The binder covered a mixed surface on a polymerase nucleotidyl transferase domain-containing protein from Methylobacterium. Strands carrying leucines and aspartates ran through the site, bordered by helices and loops with further nonpolar and charged side chains. The binder, a 90-residue minibinder, lay against them with its second and fourth helices. All structures and binding effects described here came from computation rather than experiment.

Target sequence: MTKPASVAELVPATGEYPALKTLLKRIEAVYAPEDVLLFGSRAKGTAGPDSDWDLLVVLPDDADERLLDPLLGYETQRGSGIYADVLCSFKSEFLADLGVANSRTRDIAGHAVRVFSR

Starting binder sequence: MTIKELKKKFEESSPESRTYRELRYLYFKYHEEFKEFRKDIRRVAEDLNPEDRIEKFFELAEKNAKNNPELFVLDLFFILRLIERLKEKQ

Predicted starting complex, target first:
Amino acid sequence: MTKPASVAELVPATGEYPALKTLLKRIEAVYAPEDVLLFGSRAKGTAGPDSDWDLLVVLPDDADERLLDPLLGYETQRGSGIYADVLCSFKSEFLADLGVANSRTRDIAGHAVRVFSR
Amino acid sequence: MTIKELKKKFEESSPESRTYRELRYLYFKYHEEFKEFRKDIRRVAEDLNPEDRIEKFFELAEKNAKNNPELFVLDLFFILRLIERLKEKQ
Repeated sequence: MTKPASVAELVPATGEYPALKTLLKRIEAVYAPEDVLLFGSRAKGTAGPDSDWDLLVVLPDDADERLLDPLLGYETQRGSGIYADVLCSFKSEFLADLGVANSRTRDIAGHAVRVFSR
Repeated sequence: MTIKELKKKFEESSPESRTYRELRYLYFKYHEEFKEFRKDIRRVAEDLNPEDRIEKFFELAEKNAKNNPELFVLDLFFILRLIERLKEKQ
């Protein structure tokens, strides 16, 4: 079985979350992503009022690898009106991890919601 | 390699000595533990003067990592980047 060619094939669910509006605008400006995925308790519907928002930013493969810096994700979410954990990955590497047992990609794909796509 | 040895080696190096892809792997693997560390760092940065921050940051990384050298590498990278960013604001 070949790997999916796109994030949309892997994560078909989409959704809009008003609380993410400001953060998603910042992510678009900073990262120029192909997709942004919401995962974790907010995507599963198990979140409490104080739960973090868990986001994965999927980059085109030609993006600057310095965008993978965890400090950049932290700075991008500050002042956005929510507290979020902003993970980041190149598209090909995110999709390749489907072949890894117990990978974060397999976990995310099982419940994530696409909140931005180009 | 022990946590103590890694801490000393990391203090002697720069962030450019680590690949961002290795750090992406660690971040994905230890995402939940790293969130807790980041929350502690945020509080410390607000409450301490610059002179006391560095040692406290390393103390928090040791507490968070609990002898897990991979998690300690992720925590240290974040600390180094944060220190660099704080120096740029001065």

Each variant was compared with its parent, the best design up to that point. Replacements were always in the binder, and residues of the target are marked as such.

Phe28His/Leu74Phe/Phe78Met was computed to be strongly unfavorable. In the parent, Phe28 in helix 2 packed against target Leu56, Leu87, Cys88, Ser89 and Arg104. In helix 4, Phe78 covered target Pro70, Leu71 and Tyr74, while Leu74 only grazed that proline. The variant had no reliable binding pose, so its contacts could not be read. A polar histidine and a flexible methionine may have been poor substitutes for the phenyl rings, but their effects were not separated.

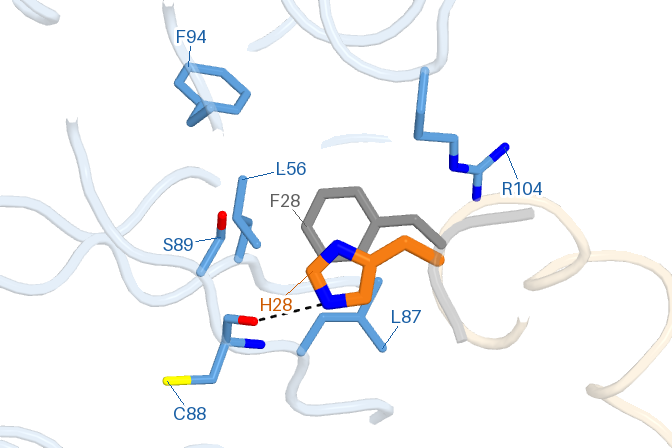
Phe28His near target Leu56, Leu87, Cys88 and Arg104, with the old side chain in gray, the new one in orange and target residues in blue. These views use one predicted model apiece and draw its polar contacts as dashes; the text counts only contacts that most of the models share.

Leu86Glu, in helix 4, was computed to be roughly neutral. Neither side chain made steady contact with the target, and the only addition elsewhere was packing of Lys35 against target Asp52. The starting design remained the parent.

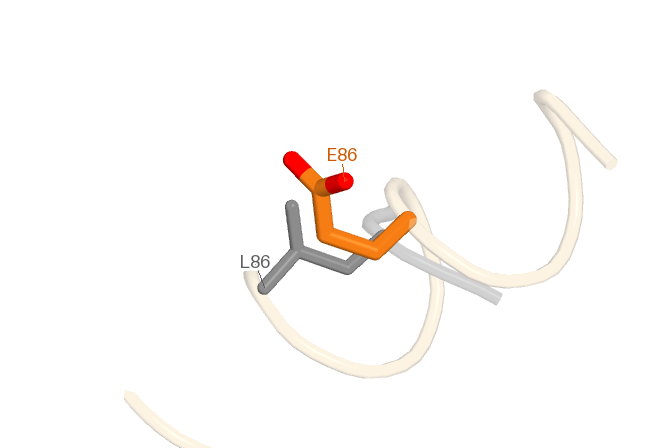
Leu86Glu, with no target residue close enough to be drawn.

The computed effect of Tyr20Phe/Tyr27Phe/Phe28Leu, all in helix 2, was unfavorable. Position 20 kept target Arg66 and Asp69 but lost Glu65 and Leu68. Without its hydroxyl, position 27 gave up a hydrogen bond to target Asp85 and packed only on target Pro70. Leu28 merely brushed target Leu56 and Leu87, where the larger ring had packed. Thinner packing along the helix probably accounted for the decline.

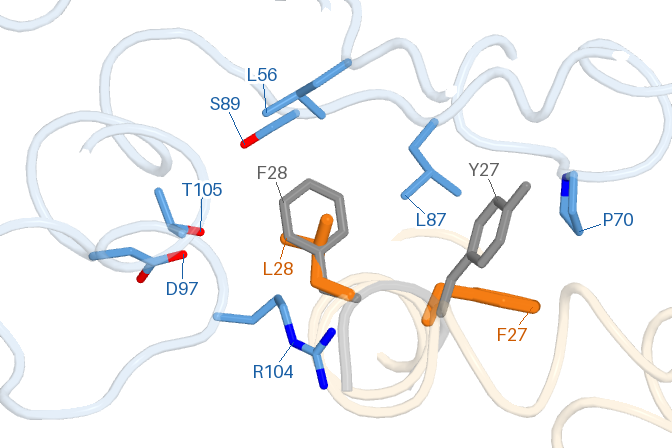
Phe28Leu and Tyr27Phe with target Leu56, Pro70, Leu87 and Arg104.

Phe77Leu/Arg81Gln was also computed to be unfavorable. Both positions lay in helix 4, where Phe77 had rested on target Pro70, and Arg81 had paired with target Asp69 while packing on target Leu71. Leu77 held no steady contact, and the shorter, uncharged Gln81 hardly reached either of the arginine's partners. Either loss could have mattered.

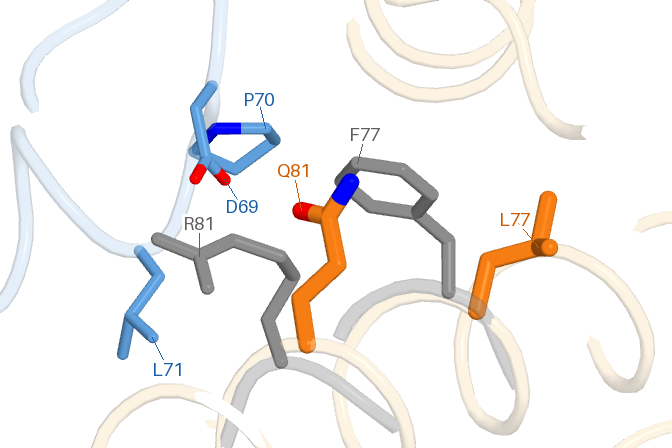
Arg81Gln and Phe77Leu beside target Asp69, Pro70 and Leu71.

His31Phe was computed to be favorable and became the new parent. The histidine, in helix 2, had hydrogen-bonded to target Asp54 and Asp85 and packed on target Phe39, Asp85 and Leu87. Phenylalanine gave up the hydrogen bonds but kept the packing and extended it to target Asp54 and Arg104. Tyr27 lost its hydrogen bond to target Asp85, while Lys35 gained a salt bridge to it. A larger nonpolar ring apparently suited this spot, perhaps because lysine could satisfy the nearby charge.

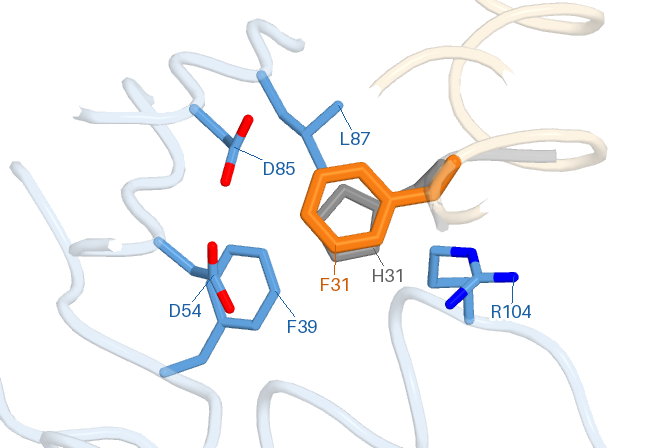
His31Phe among target Phe39, Asp54, Asp85, Leu87 and Arg104.

For Leu23Phe/Arg42Tyr/Arg81Ala, the computed result was strongly unfavorable. In helix 2, Phe23 gained packing on target Pro70, and position 42 moved from target Tyr83 to Tyr74. Ala81 still touched target Leu71 but could not form the salt bridge to target Asp69, and Phe31 lost contact with target Arg104. The new aromatic contacts seemed not to make up for these losses.

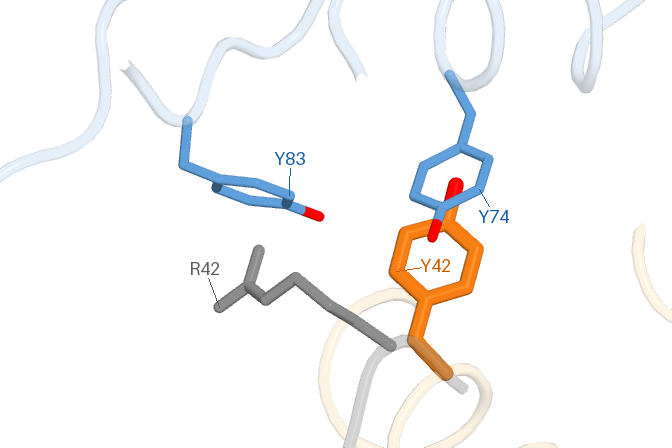
Arg42Tyr with target Tyr74 and Tyr83.

On the parent carrying Phe31, Leu86Glu was computed to be unfavorable. Position 86 again had no steady partner, but neighboring Arg85 lost its packing and salt bridge with target Glu75. The new carboxylate may have competed for the arginine in this background, although the contacts did not establish that.

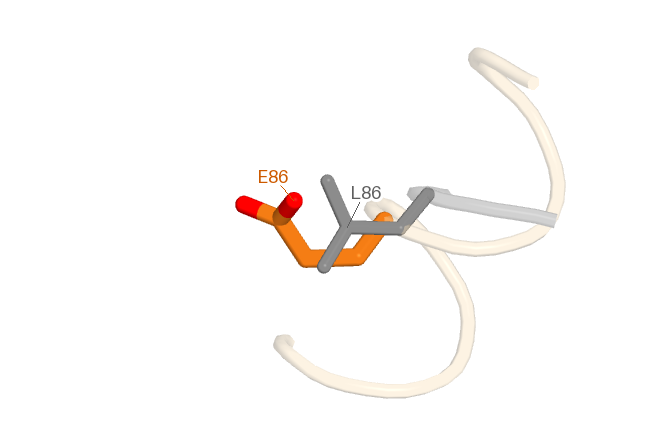
Leu86Glu, shown without target residues because none lay near enough.

Arg24Lys/Phe34Leu, in helix 2, was computed to be strongly unfavorable. Arg24 had formed salt bridges with target Glu93 and Asp97 and a hydrogen bond with target Ser89. Lysine kept only the packing on target Leu68, and Leu34 lost the phenylalanine's contact with target Pro70. Arginine's broad guanidinium group can engage several partners at once, so preserving the charge alone may have been insufficient.

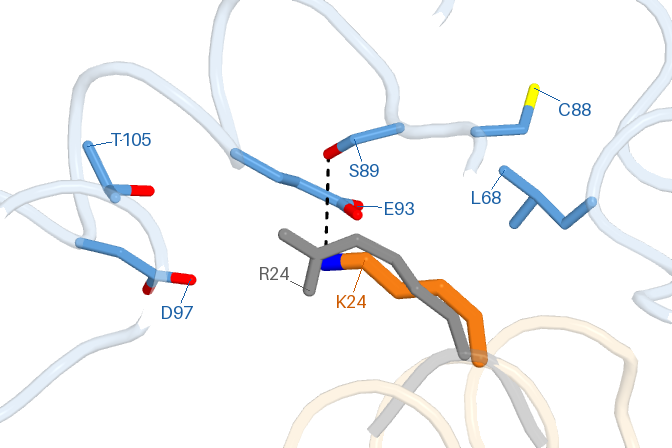
Arg24Lys near target Leu68, Ser89, Glu93 and Asp97.

A strongly unfavorable effect was computed for Arg38Trp/Arg42Ile/Arg85Glu. Position 38, in helix 2, traded a salt bridge with target Asp85 for packing on target Leu71, and Ile42 touched target Tyr74 instead of Tyr83. In helix 4, Glu85 placed a negative charge beside target Glu75, formerly the arginine's partner. Together, these replacements probably spoiled the charge match with an acidic surface.

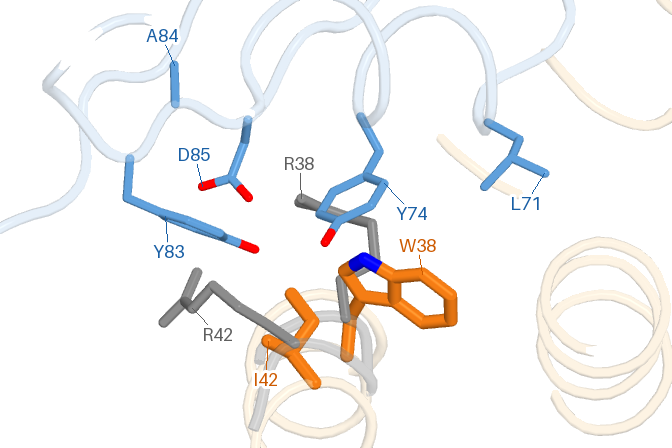
Arg38Trp and Arg42Ile with target Leu71, Tyr74, Tyr83 and Asp85.

Tyr27Glu/Ala45Val/Phe77Tyr was computed to be favorable, and all three replacements were carried forward. Phe77 had only skimmed target Asp69 in this parent, whereas tyrosine packed against it and supplied a hydrogen bond. Glu27 kept contact with target Pro70 and Leu87 but lost Val86, and Val45, in helix 2, just reached target Arg78. Lys35 also gained a salt bridge to target Asp52. The new hydroxyl offered a plausible explanation, though no variant tested it alone.

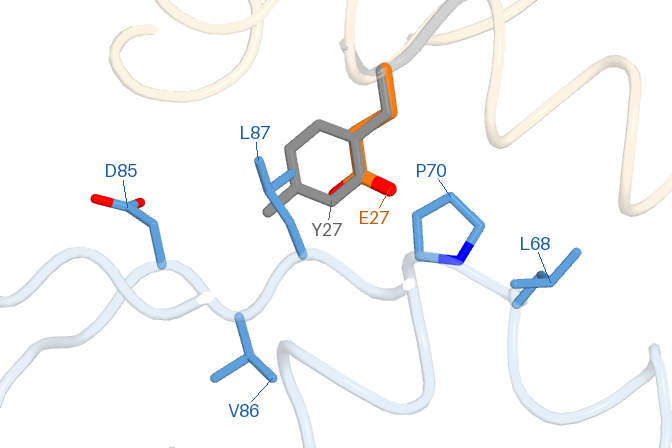
Tyr27Glu with target Pro70, Asp85, Val86 and Leu87.

Leu6Arg/Glu27Phe was computed to make little difference, and the parent was kept. Position 6, in helix 1, had no steady target contact before or after. Phe27 added target Val86 to the glutamate's contacts without an evident benefit, suggesting that this position tolerated quite different side chains.

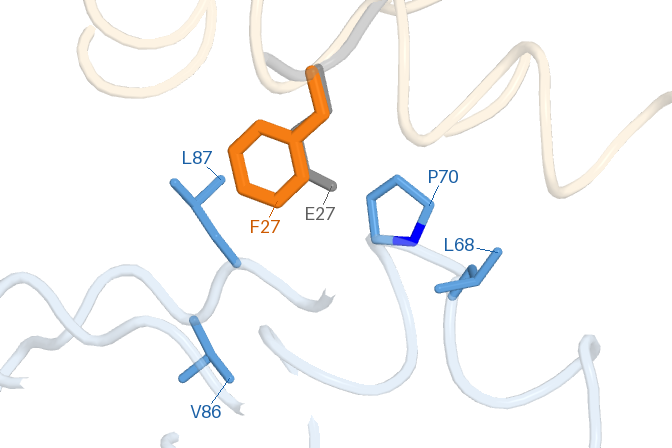
Glu27Phe beside target Pro70, Val86 and Leu87.

Lys39Pro/Phe78Met was computed to be strongly unfavorable and yielded no dependable pose. Lys39 had paired with target Asp52 and packed on target Tyr83. Proline removed that charge and, lacking a backbone amide hydrogen, may have distorted helix 2. Methionine again displaced the ring that covered target Pro70, Leu71 and Tyr74. Both variants containing it lacked a clear pose, which cast suspicion on Phe78Met without isolating it.

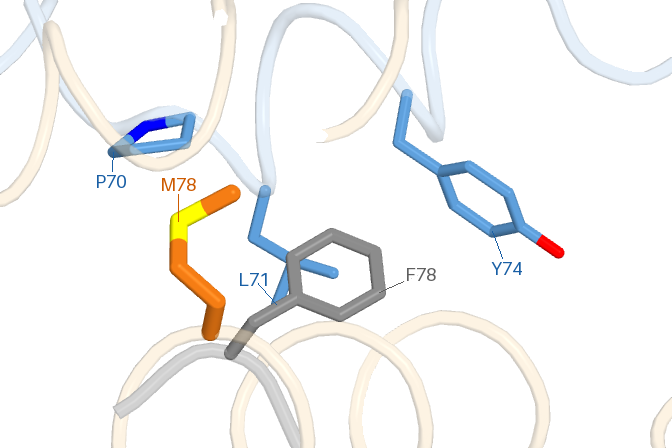
Phe78Met near target Pro70, Leu71 and Tyr74, with the variant laid onto the parent's pose.

The pair Leu23Phe/Leu86Glu was computed to be favorable and became the parent. Phe23 touched target Pro70 more lightly than leucine had, and Glu86 made no steady contact. Elsewhere, Arg21 gained packing on target Leu68 and Glu93, while Arg24 lost its salt bridge to that glutamate. These contacts did not clearly explain the gain. Both replacements had appeared in unfavorable variants, so their value probably depended on the surrounding sequence.

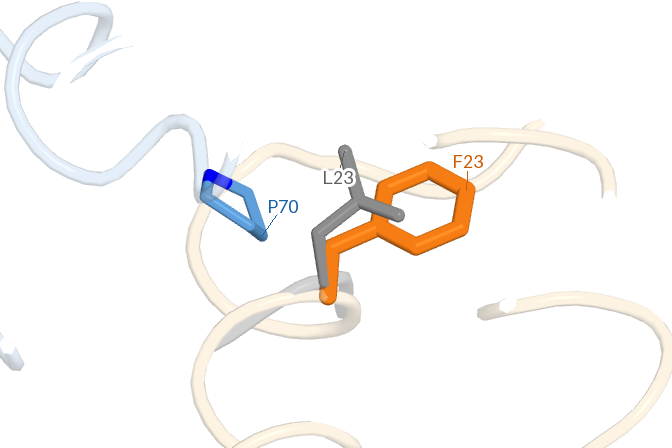
Leu23Phe next to target Pro70.

Lys29Ile/Arg38Asn/Arg81Ile was computed to be strongly unfavorable. Ile29, in helix 2, lost a faint contact with target Arg104, and Asn38 lost the salt bridge to target Asp85. Ile81 packed on target Pro70 and Leu71 but no longer paired with target Asp69. The binder shifted, and Tyr20 left target Glu65 and Arg66 for Leu68. The arginines may have helped hold the two helices in position on the target.

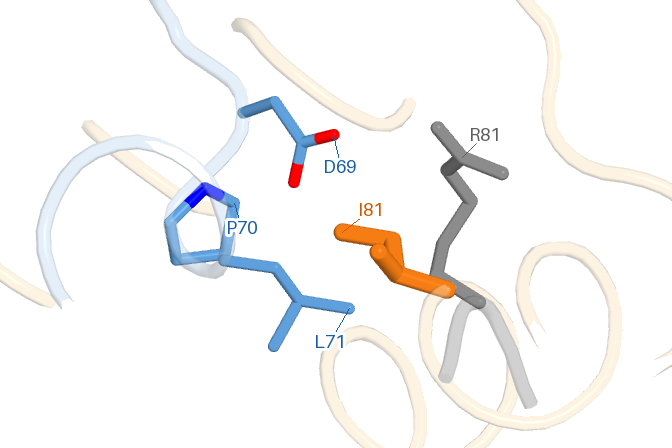
Arg81Ile with target Asp69, Pro70 and Leu71, showing the parent laid onto the new pose.

On its own, Phe28Leu was computed to be strongly unfavorable. The backbone hydrogen bond involving target Arg104 survived, but packing against target Leu56, Leu87, Cys88 and Arg104 disappeared. Tyr77 also lost its hydrogen bond to target Asp69. Nonpolar character was apparently not enough here, and the size and flat shape of the ring seemed to matter.

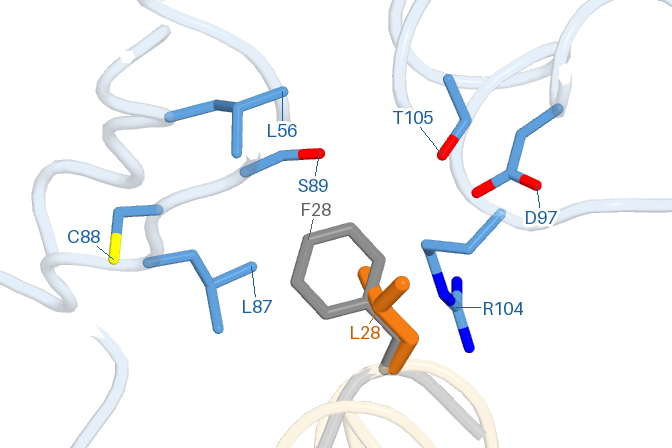
Phe28Leu among target Leu56, Leu87, Cys88 and Arg104.

The computed effect of Arg24Asn was unfavorable. Asparagine retained the packing on target Leu68 and a hydrogen bond to the backbone of target Cys88, but lost the hydrogen bond to target Ser89 and the salt bridge to target Asp97. Lysine had lost those same partners, suggesting that the position needed arginine's combination of reach, charge and hydrogen-bond donors.

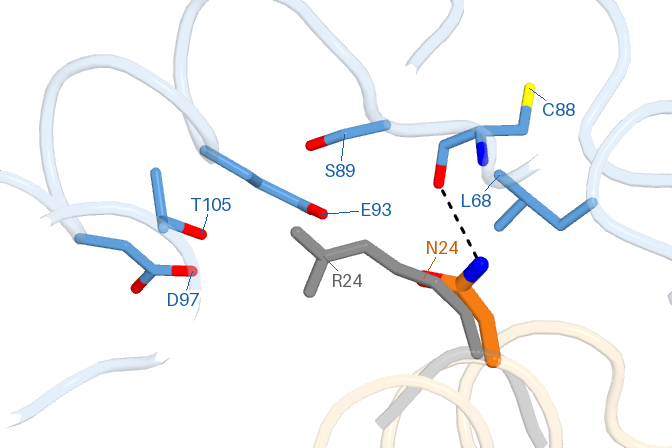
Arg24Asn near target Leu68, Cys88, Ser89 and Asp97.

The best design overall carried Leu23Phe/Tyr27Glu/His31Phe/Ala45Val/Phe77Tyr/Leu86Glu. It was computed to be far more favorable than the start, and its interface was predicted with confidence.

Final binder sequence: MTIKELKKKFEESSPESRTYREFRYLEFKYFEEFKEFRKDIRRVVEDLNPEDRIEKFFELAEKNAKNNPELFVLDLYFILRLIEREKEKQ

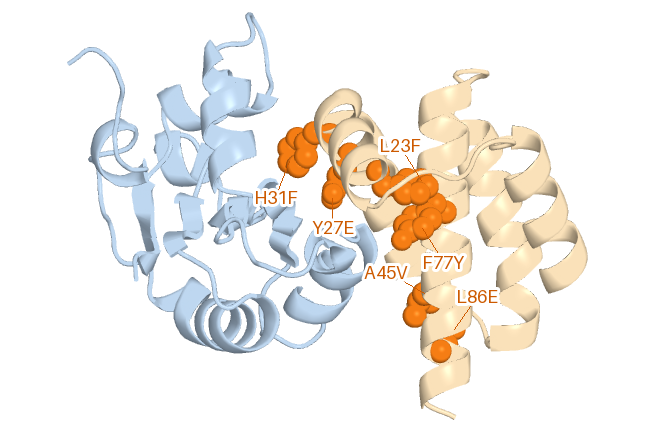
The final complex, with the target in pale blue, the binder in pale orange and side chains that differ from the start as orange spheres.

For this target, the predictions favored aromatic packing flanked by positive charges. The clearest evidence came from single replacements, which supported phenylalanine at binder position 28 against target Leu56 and Leu87, phenylalanine at 31 against target Phe39 and Leu87, and arginine at 24 reaching target Ser89 and Asp97. Combined replacements gave less direct support to Phe78 over target Leu71 and Tyr74, Phe34 on target Pro70, Arg38 at target Asp85, and both Tyr77 and Arg81 at target Asp69. Binder Arg21, Lys35 and Lys39 supplied further salt bridges in the final model, while position 27 appeared flexible in its requirements.

The predictions argued against shrinking the ring at binder position 28, exchanging Arg24 for a shorter side chain, or stripping the arginines that faced target Asp69 and Asp85. An acid opposite target Glu75 and a proline within helix 2 also looked risky, though neither was tested alone.